Side-chain swaps in an antibody Fv designed against toxin HicA

Target, toxin HicA: MKAAALLVRIRTKRQNVRFSDFVALIQALGFARDRQRGSHVAYHHACGAVLNIQNAGGEAKPYQIIQLLHVVDACGLKLK

Starting Fv: VH: EVQLVQSGAEVKKPGESLRISCKGSGYSSTFYIITWVRQMPGKGLEWMGRILMGISKTNYSPSFQGHVTISADKSISTAYLQWSSLKASDTAMYYCARLEFPKHEIEIYWGQGTLVTVSS VL: DIQMTQSPSSLSASVGDRVTITCRASQSVEYRLNWYQQKPGKAPKLLIYAYDILQSGVPSRFSGSGSGTDFTLTISSLQPEDFATYYCQQYKYGSSSTFGQGTKVEIK

Modelled complex:
Amino acid sequence: MKAAALLVRIRTKRQNVRFSDFVALIQALGFARDRQRGSHVAYHHACGAVLNIQNAGGEAKPYQIIQLLHVVDACGLKLK
Amino acid sequence: EVQLVQSGAEVKKPGESLRISCKGSGYSSTFYIITWVRQMPGKGLEWMGRILMGISKTNYSPSFQGHVTISADKSISTAYLQWSSLKASDTAMYYCARLEFPKHEIEIYWGQGTLVTVSS
Amino acid sequence: DIQMTQSPSSLSASVGDRVTITCRASQSVEYRLNWYQQKPGKAPKLLIYAYDILQSGVPSRFSGSGSGTDFTLTISSLQPEDFATYYCQQYKYGSSSTFGQGTKVEIK
């Protein structure tokens, strides 16, 4: 799923989001990967936000989607 | 452990200015949201506005826009709620709440509240 | 601006009762709804976010349900510590938000 379509979709659907699509979306929003620590991978953004995300059964968790949307709206993030 | 400590109770007269504070401790993050919530005596919760501490970006409820100012000093992990001219209707409990970014789950931490009494 | 209306404004119940509180939004908020508990003299506590996701450490007797404009908080078997006031909240992520007026749950 293209990042733009997913960004719209997650505002109405918090479940059934493929982890690979979620990672592609946050990278398209300007997050960069840090080193992995255990089952979680940290991604950071120039606005100062950090997302700790976990691949759990090939899907993103609902709380990770909600955290992303808070950052998107708070920082005014746009797709690049 | 994140802890929010609010400034002490205030007794003021209409027309006076006031600034109350919400200081975080036990965590050194520079990126988080502080929200201010009003609760008038015997009434419900009212969302007043918020500030993104990292860049000091604010948003206000239309009901409070122009009446209050939300600001921050990130060097001391402190957010402020300020009135230039208090009204008797500003008598209320004021809470700050902190939304952390990111955690392994959604976490909201609350201050203990600041009681503001405005009376003639 | 989105108005949030709770029903009932108060209720009396006994320990062990099933309690249901409703929250209606004036327009769709999709899944963007939280439930809070507030005891006298205390700050609110988050119970449920995204209308049906239970916060860590909240007892499983609490549950949320709903769709778009109509949401329900259910306590399956009321406990002594559950006597409090409950609030729903809609949120537009980094922008404005609205609370419902609250529902007070009292001992019968």
């Amino acid at each position: 799923m293209k990042a733009a379509a997913l960004l719209v979709r997650i505002r109405t659907k918090r479940q059934n989001v493929r982890f690979s699509d979620f990672v592609a979306l946050i990278q398209a929003l300007g997050f960069a990967r840090d080193r992995q620590r255990g089952s979680h991978v940290a991604y950071h953004h120039a606005c100062g936000a950090v997302l700790n995300i976990q691949n759990a059964g090939g899907e993103a968790k609902p709380y990770q989607i909600i955290q992303l949307l808070h950052v998107v709206d708070a920082c005014g993030l746009k797709l690049k | 452990e994140v802890q929010l400590v609010q400034s002490g109770a205030e007794v003021k007269k209409p027309g006076e200015s006031l600034r109350i504070s919400c200081k975080g401790s036990g965590y050194s993050s520079t990126f988080y949201i502080i929200t201010w919530v009003r609760q008038m005596p015997g009434k419900g919760l009212e969302w007043m506005g918020r500030i993104l501490m990292g860049i000091s970006k604010t948003n206000y409820s239309p009901s409070f826009q122009g009446h209050v100012t939300i600001s921050a000093d990130k060097s001391i992990s402190t957010a402020y709620l300020q009135w230039s001219s208090l009204k008797a209707s500003d008598t209320a409990m004021y809470y700050c709440a902190r939304l952390e970014f990111p955690k392994h789950e959604i976490e909201i931490y609350w201050g203990q509240g600041t009681l503001v009494t405005v009376s003639s | 601006d989105i108005q949030m209306t709770q029903s009932p404004s108060s209720l009396s119940a006994s320990v062990g009762d099933r309690v249901t509180i409703t929250c209606r939004a004036s327009q769709s908020v999709e899944y963007r709804l939280n439930w809070y508990q507030q005891k006298p003299g205390k700050a609110p506590k988050l119970l449920i976010y995204a209308y049906d996701i239970l916060q860590s450490g909240v007892p499983s007797r609490f549950s949320g349900s709903g769709s778009g404009t109509d949401f329900t908080l259910t306590i399956s078997s009321l406990q002594p510590e559950d006597f409090a006031t409950y609030y729903c909240q809609q949120y537009k992520y980094g922008s404005s938000s609205t609370f419902g007026q609250g529902t007070k749950v009292e001992i019968k």

The site centres on HicA's helical stretch from Tyr63 to Cys75, along with Arg11 to Arg14 and the loop and strand from Cys47 to Leu51. Binder residues are labelled VH or VL and numbered sequentially along each chain; unlabelled residues are HicA's. All structures are modelled, so every effect on binding is a prediction rather than a measurement. Each mutant is built on and compared with the reference, the best design so far.

Mutant 1. Swapping VH Phe101 to Leu and VH His104 to Lys improves predicted affinity over the starting Fv. In CDR-H3, the leucine keeps the contact with His70 but not Val71, while the lysine trades a hydrogen bond to His40 for packing against Tyr63. VH Pro102 also gains contact with Gln67. Neither swap can be credited alone, and both enter the reference.

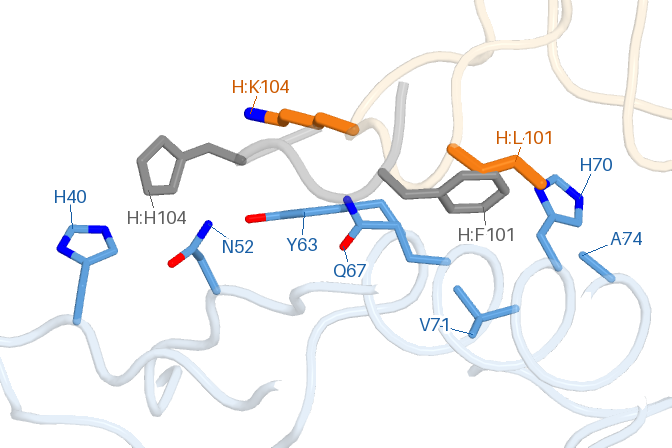
VH Phe101 to Leu and VH His104 to Lys near His40, Tyr63, His70 and Val71, with old side chains gray, new ones orange and target residues blue. Dashes in these pictures mark polar contacts in a single prediction; the text follows the consensus of the predictions, so the two can differ.

Mutant 2. After VH Lys57 to Val and VH Leu101 to Asn, the binder is predicted to hold HicA far more loosely than the reference does. The lysine only grazes Cys75 and Gly76, whereas the leucine rests on His70. Losing that nonpolar contact may be costly, but the mutant cannot be placed reliably enough to tell.

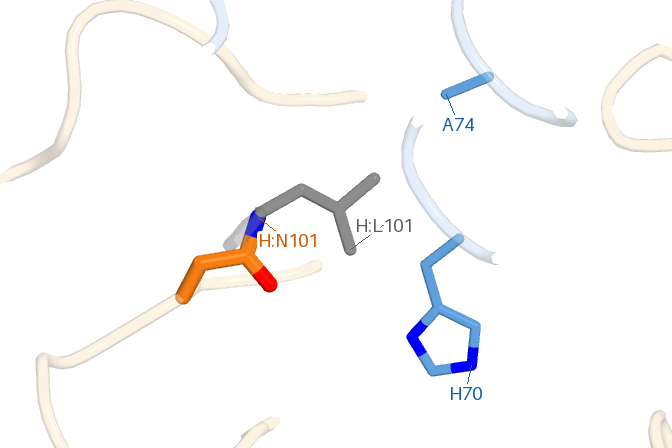
VH Leu101 to Asn near His70 and Ala74, with the mutant overlaid on the reference pose.

Mutant 3. Swapping VH Arg50 to Tyr and VH Pro102 to Val should leave predicted binding about the same. The tyrosine loses arginine's hydrogen bond to the Ala74 backbone, but VH Lys57 gains one. The valine keeps only Leu51 among proline's packing partners and adds a backbone hydrogen bond with Gln67. Gains and losses may cancel, and the reference stands.

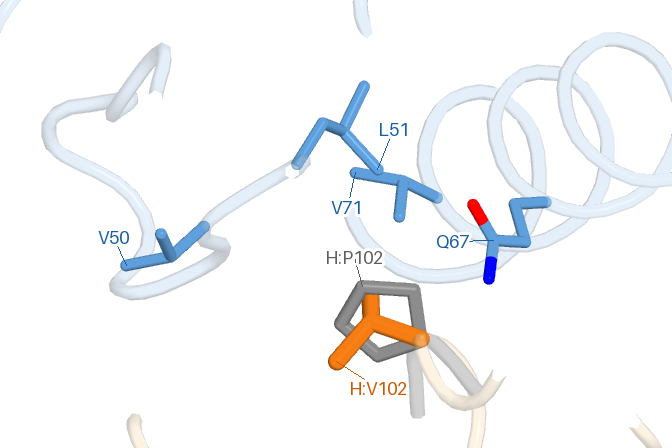
VH Pro102 to Val beside Val50, Leu51, Gln67 and Val71.

Mutant 4. With VL Glu30 swapped to Ala, modelled binding appears diminished. Glutamate lies against Arg11, whereas alanine scarcely reaches Arg11 or Thr12, and VL Tyr31 loses its hydrogen bond to Asp73. A longer, acidic side chain probably suits this basic patch better.

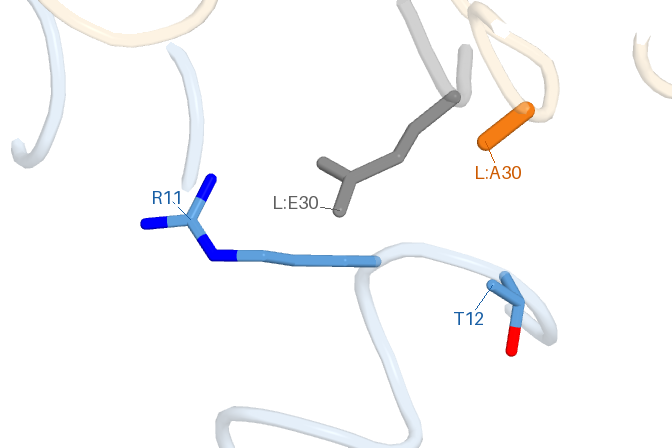
VL Glu30 to Ala beside Arg11 and Thr12.

Mutant 5. For VH Lys104 to Leu with VL Tyr51 to Trp, computed affinity declines from the reference. Leucine still meets Tyr63, but tryptophan gives up tyrosine's hydrogen bond and packing with Arg14 and only brushes that patch. This loss is a plausible cause, though the swaps are not tested separately.

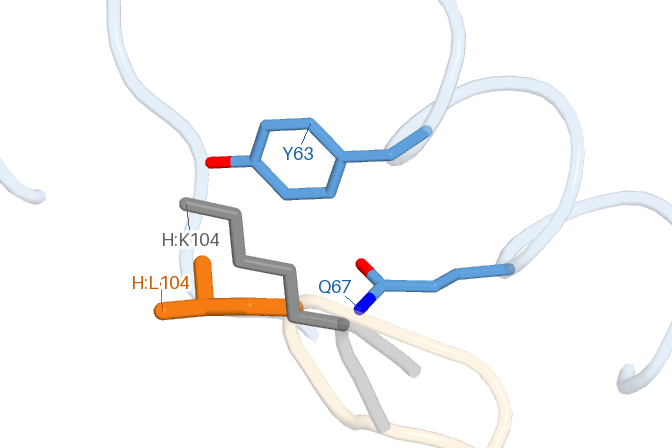
VH Lys104 to Leu near Tyr63 and Gln67.

Mutant 6. After VH Phe31 to Met and VH Leu101 to Pro, the binder's predicted hold is far looser than the reference's. The phenylalanine covers Cys47, Gly48, Ala49 and Cys75, and the leucine touches His70. No dependable pose emerges for the mutant. Methionine may cover these small residues less well than a flat ring, and proline may distort CDR-H3.

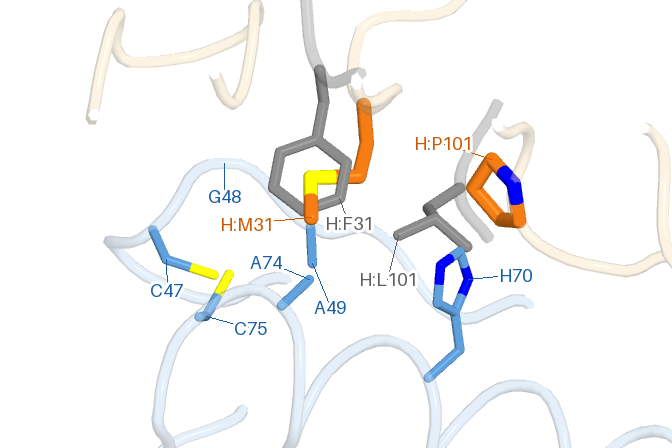
VH Phe31 to Met and VH Leu101 to Pro near Gly48, Ala49, His70 and Cys75.

Mutant 7. Swapping VL Tyr91 to Val and VL Tyr93 to Ile is expected to weaken binding. In the reference, the first tyrosine hydrogen-bonds to His70 and the second lies across His70, Asp73 and Ala74. Valine makes no lasting contact and isoleucine merely skims Asp73, suggesting that these shorter side chains reach the helix poorly.

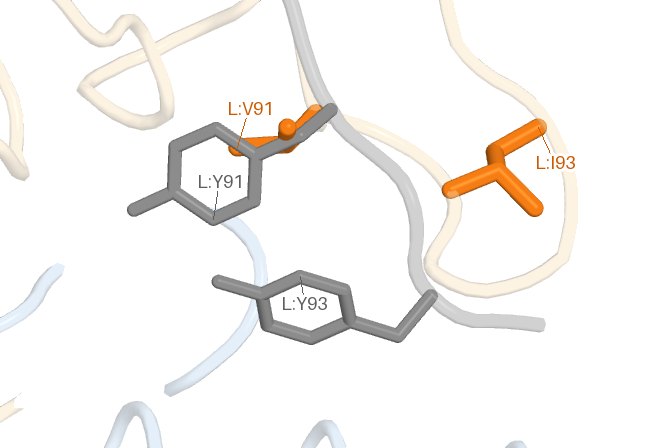
VL Tyr91 to Val and VL Tyr93 to Ile, with the reference overlaid on the new pose and no target residue close enough to draw.

Mutant 8. With VH Arg50 swapped to Lys and VH Leu52 to Asp, predicted binding appears greatly diminished. The arginine hydrogen-bonds to the Ala74 backbone and the leucine sits on Cys75. A carboxylate is probably unfavourable against this nonpolar spot, although the mutant's pose is too uncertain to show new contacts.

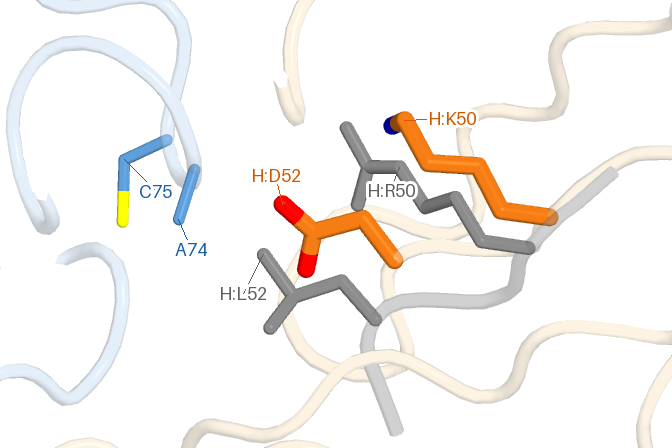
VH Arg50 to Lys and VH Leu52 to Asp near Ala74 and Cys75.

Mutant 9. For VH Gly54 to Ser with VL Tyr31 to Phe, predicted affinity improves over the reference. Serine hydrogen-bonds to the Cys47 backbone, where glycine has no stable contact. Phenylalanine stays against Arg11 and Leu69 but loses tyrosine's hydrogen bond to Asp73 and its packing with Ile66 and His70. The serine's bond may outweigh those losses, but either swap could contribute. Both are carried forward.

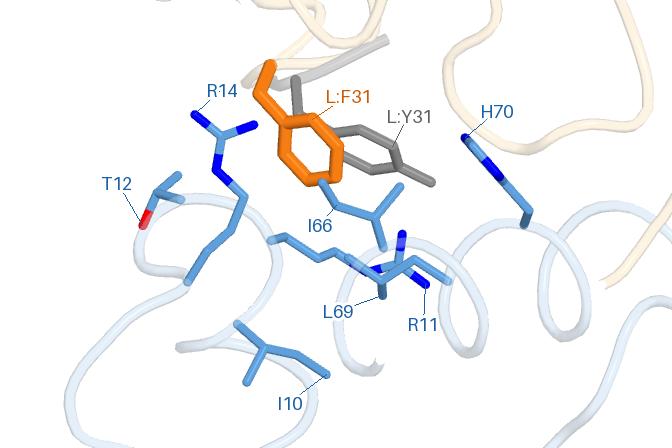
VL Tyr31 to Phe among Arg11, Ile66, Leu69 and His70.

Mutant 10. After VH Leu52 to Lys and VH Ser54 to Met, the binder is expected to hold HicA far more loosely than the reference does. Lysine leaves Cys75 for a salt bridge and hydrogen bond with Asp73. Methionine touches Cys47 and Cys75 but forfeits serine's hydrogen bond, and VH Pro102 loses Val50 and Leu51. The new charge pair apparently cannot offset these losses.

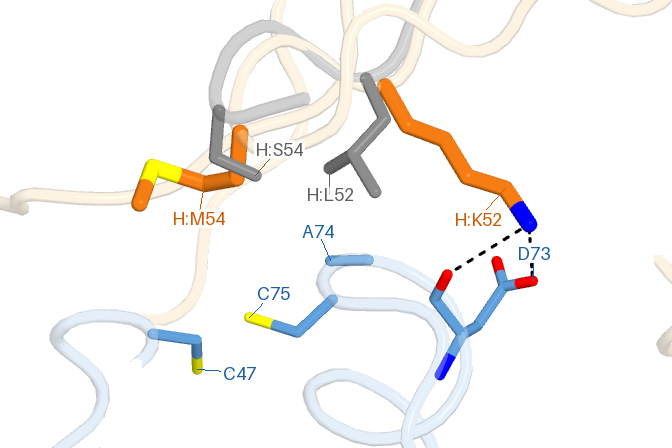
VH Leu52 to Lys and VH Ser54 to Met near Cys47, Asp73 and Cys75, with the reference overlaid on the new pose.

Mutant 11. Swapping VH Arg50 to Tyr alone is predicted to weaken binding. Tyrosine hydrogen-bonds to the backbones of Asp73 and Ala74 but lacks arginine's packing against Ala74, while VH Pro102 loses contact with Val50, Leu51 and Gln67. Fitting the ring may unsettle CDR-H3 in this background.

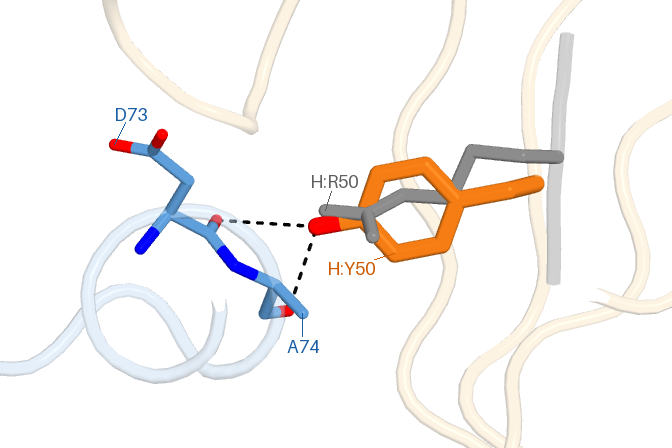
VH Arg50 to Tyr beside Asp73 and Ala74.

Mutant 12. With VH Pro102 swapped to Ala, modelled binding appears enhanced. Proline's packing against Val50, Leu51, Gln67 and Val71 gives way to a backbone hydrogen bond with Gln67. Unlike proline, alanine has a backbone NH, which probably enables the bond. Valine makes such a bond in mutant 3 without net gain, perhaps because of its bulk or the accompanying swap. Alanine joins the reference.

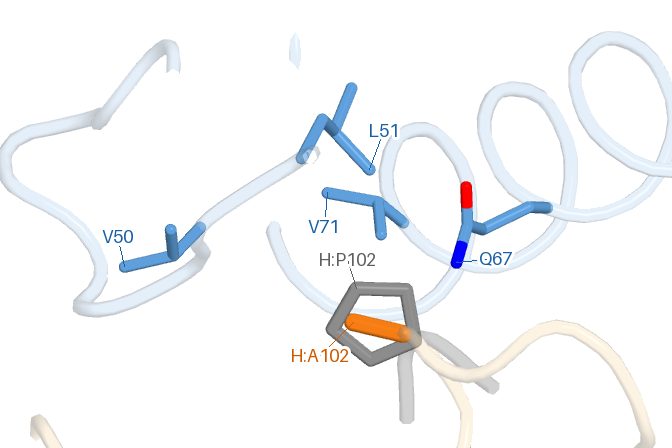
VH Pro102 to Ala beside Val50, Leu51, Gln67 and Val71.

Mutant 13. For VL Ser96 to His, computed affinity declines from the reference. Neither residue touches HicA consistently, so direct contacts do not explain the result. The effect may be indirect: VL Tyr91 loses its hydrogen bond to His70, and VH Arg50 shifts its bond from the backbone of Ala74 to that of Asp73.

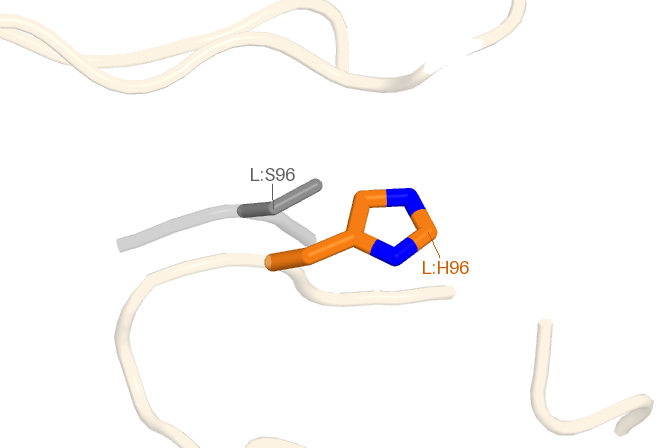
VL Ser96 to His, with no target residue close enough to draw.

Mutant 14. After VH Ile55 to Thr and VL Arg32 to Phe, the binder's modelled grip is looser than the reference's. Threonine preserves the contact with Cys47, but phenylalanine replaces a salt bridge to Asp73 with packing against Leu69. That bridge seems worth keeping even though it places the arginine near the like-charged Arg11, although threonine may share the cost.

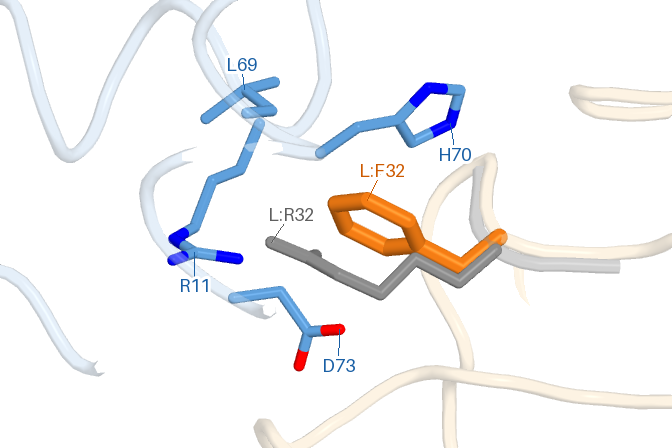
VL Arg32 to Phe among Arg11, Leu69, His70 and Asp73.

Mutant 15. Swapping VH Arg50 to Asn and VL Tyr91 to Asp should make little difference to predicted binding. Asparagine loses the hydrogen bond to Ala74, and aspartate only grazes His70 and Asp73, without tyrosine's bond to His70. New packing of VH Ile106 against His70 and VL Phe31 against Thr12 may compensate. The reference stands.

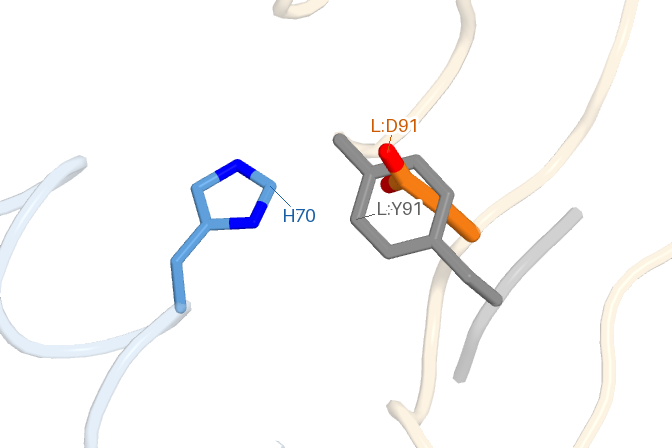
VL Tyr91 to Asp beside His70.

The best design overall is mutant 12, predicted to bind far better than the starting Fv. It carries VH Gly54 to Ser, VH Phe101 to Leu, VH Pro102 to Ala, VH His104 to Lys and VL Tyr31 to Phe.

Final Fv: VH: EVQLVQSGAEVKKPGESLRISCKGSGYSSTFYIITWVRQMPGKGLEWMGRILMSISKTNYSPSFQGHVTISADKSISTAYLQWSSLKASDTAMYYCARLELAKKEIEIYWGQGTLVTVSS VL: DIQMTQSPSSLSASVGDRVTITCRASQSVEFRLNWYQQKPGKAPKLLIYAYDILQSGVPSRFSGSGSGTDFTLTISSLQPEDFATYYCQQYKYGSSSTFGQGTKVEIK

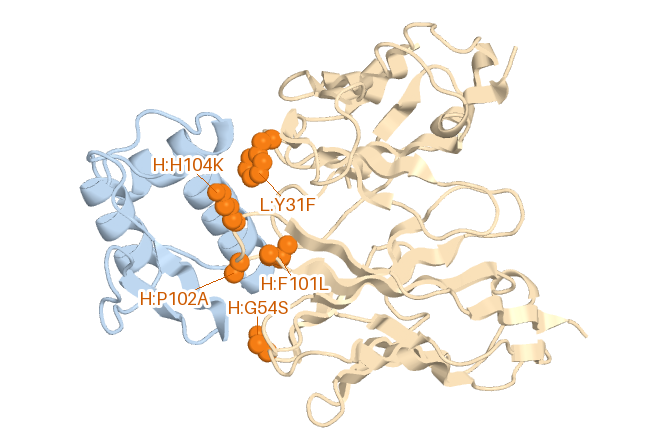
The final complex, with HicA pale blue, the Fv pale orange and side chains that differ from the start as orange spheres.

Against HicA, the predictions favor nonpolar packing supported by backbone hydrogen bonds. Along the helix, this means leucine at VH 101 against His70, lysine at VH 104 against Tyr63, and a small residue at VH 102 whose backbone can bond to Gln67. Around Cys47 and Cys75, it means an aromatic ring at VH 31, an aliphatic side chain at VH 52 and a small hydrogen-bonding one at VH 54. The favored VL sets phenylalanine at position 31 against Leu69 and His70 and supplies complementary charges: VL Glu30 by Arg11, VL Asp52 with Arg14 and VL Arg32 with Asp73.

The predictions disfavor alanine at VL 30, histidine at VL 96 and tyrosine alone at VH 50. Paired swaps also argue, less conclusively, against charge at VH 52, asparagine or proline at VH 101, tryptophan at VL 51, and making both VL 91 and VL 93 aliphatic. VH Arg50 and VL Tyr91 both hydrogen-bond to HicA, yet neither appears indispensable.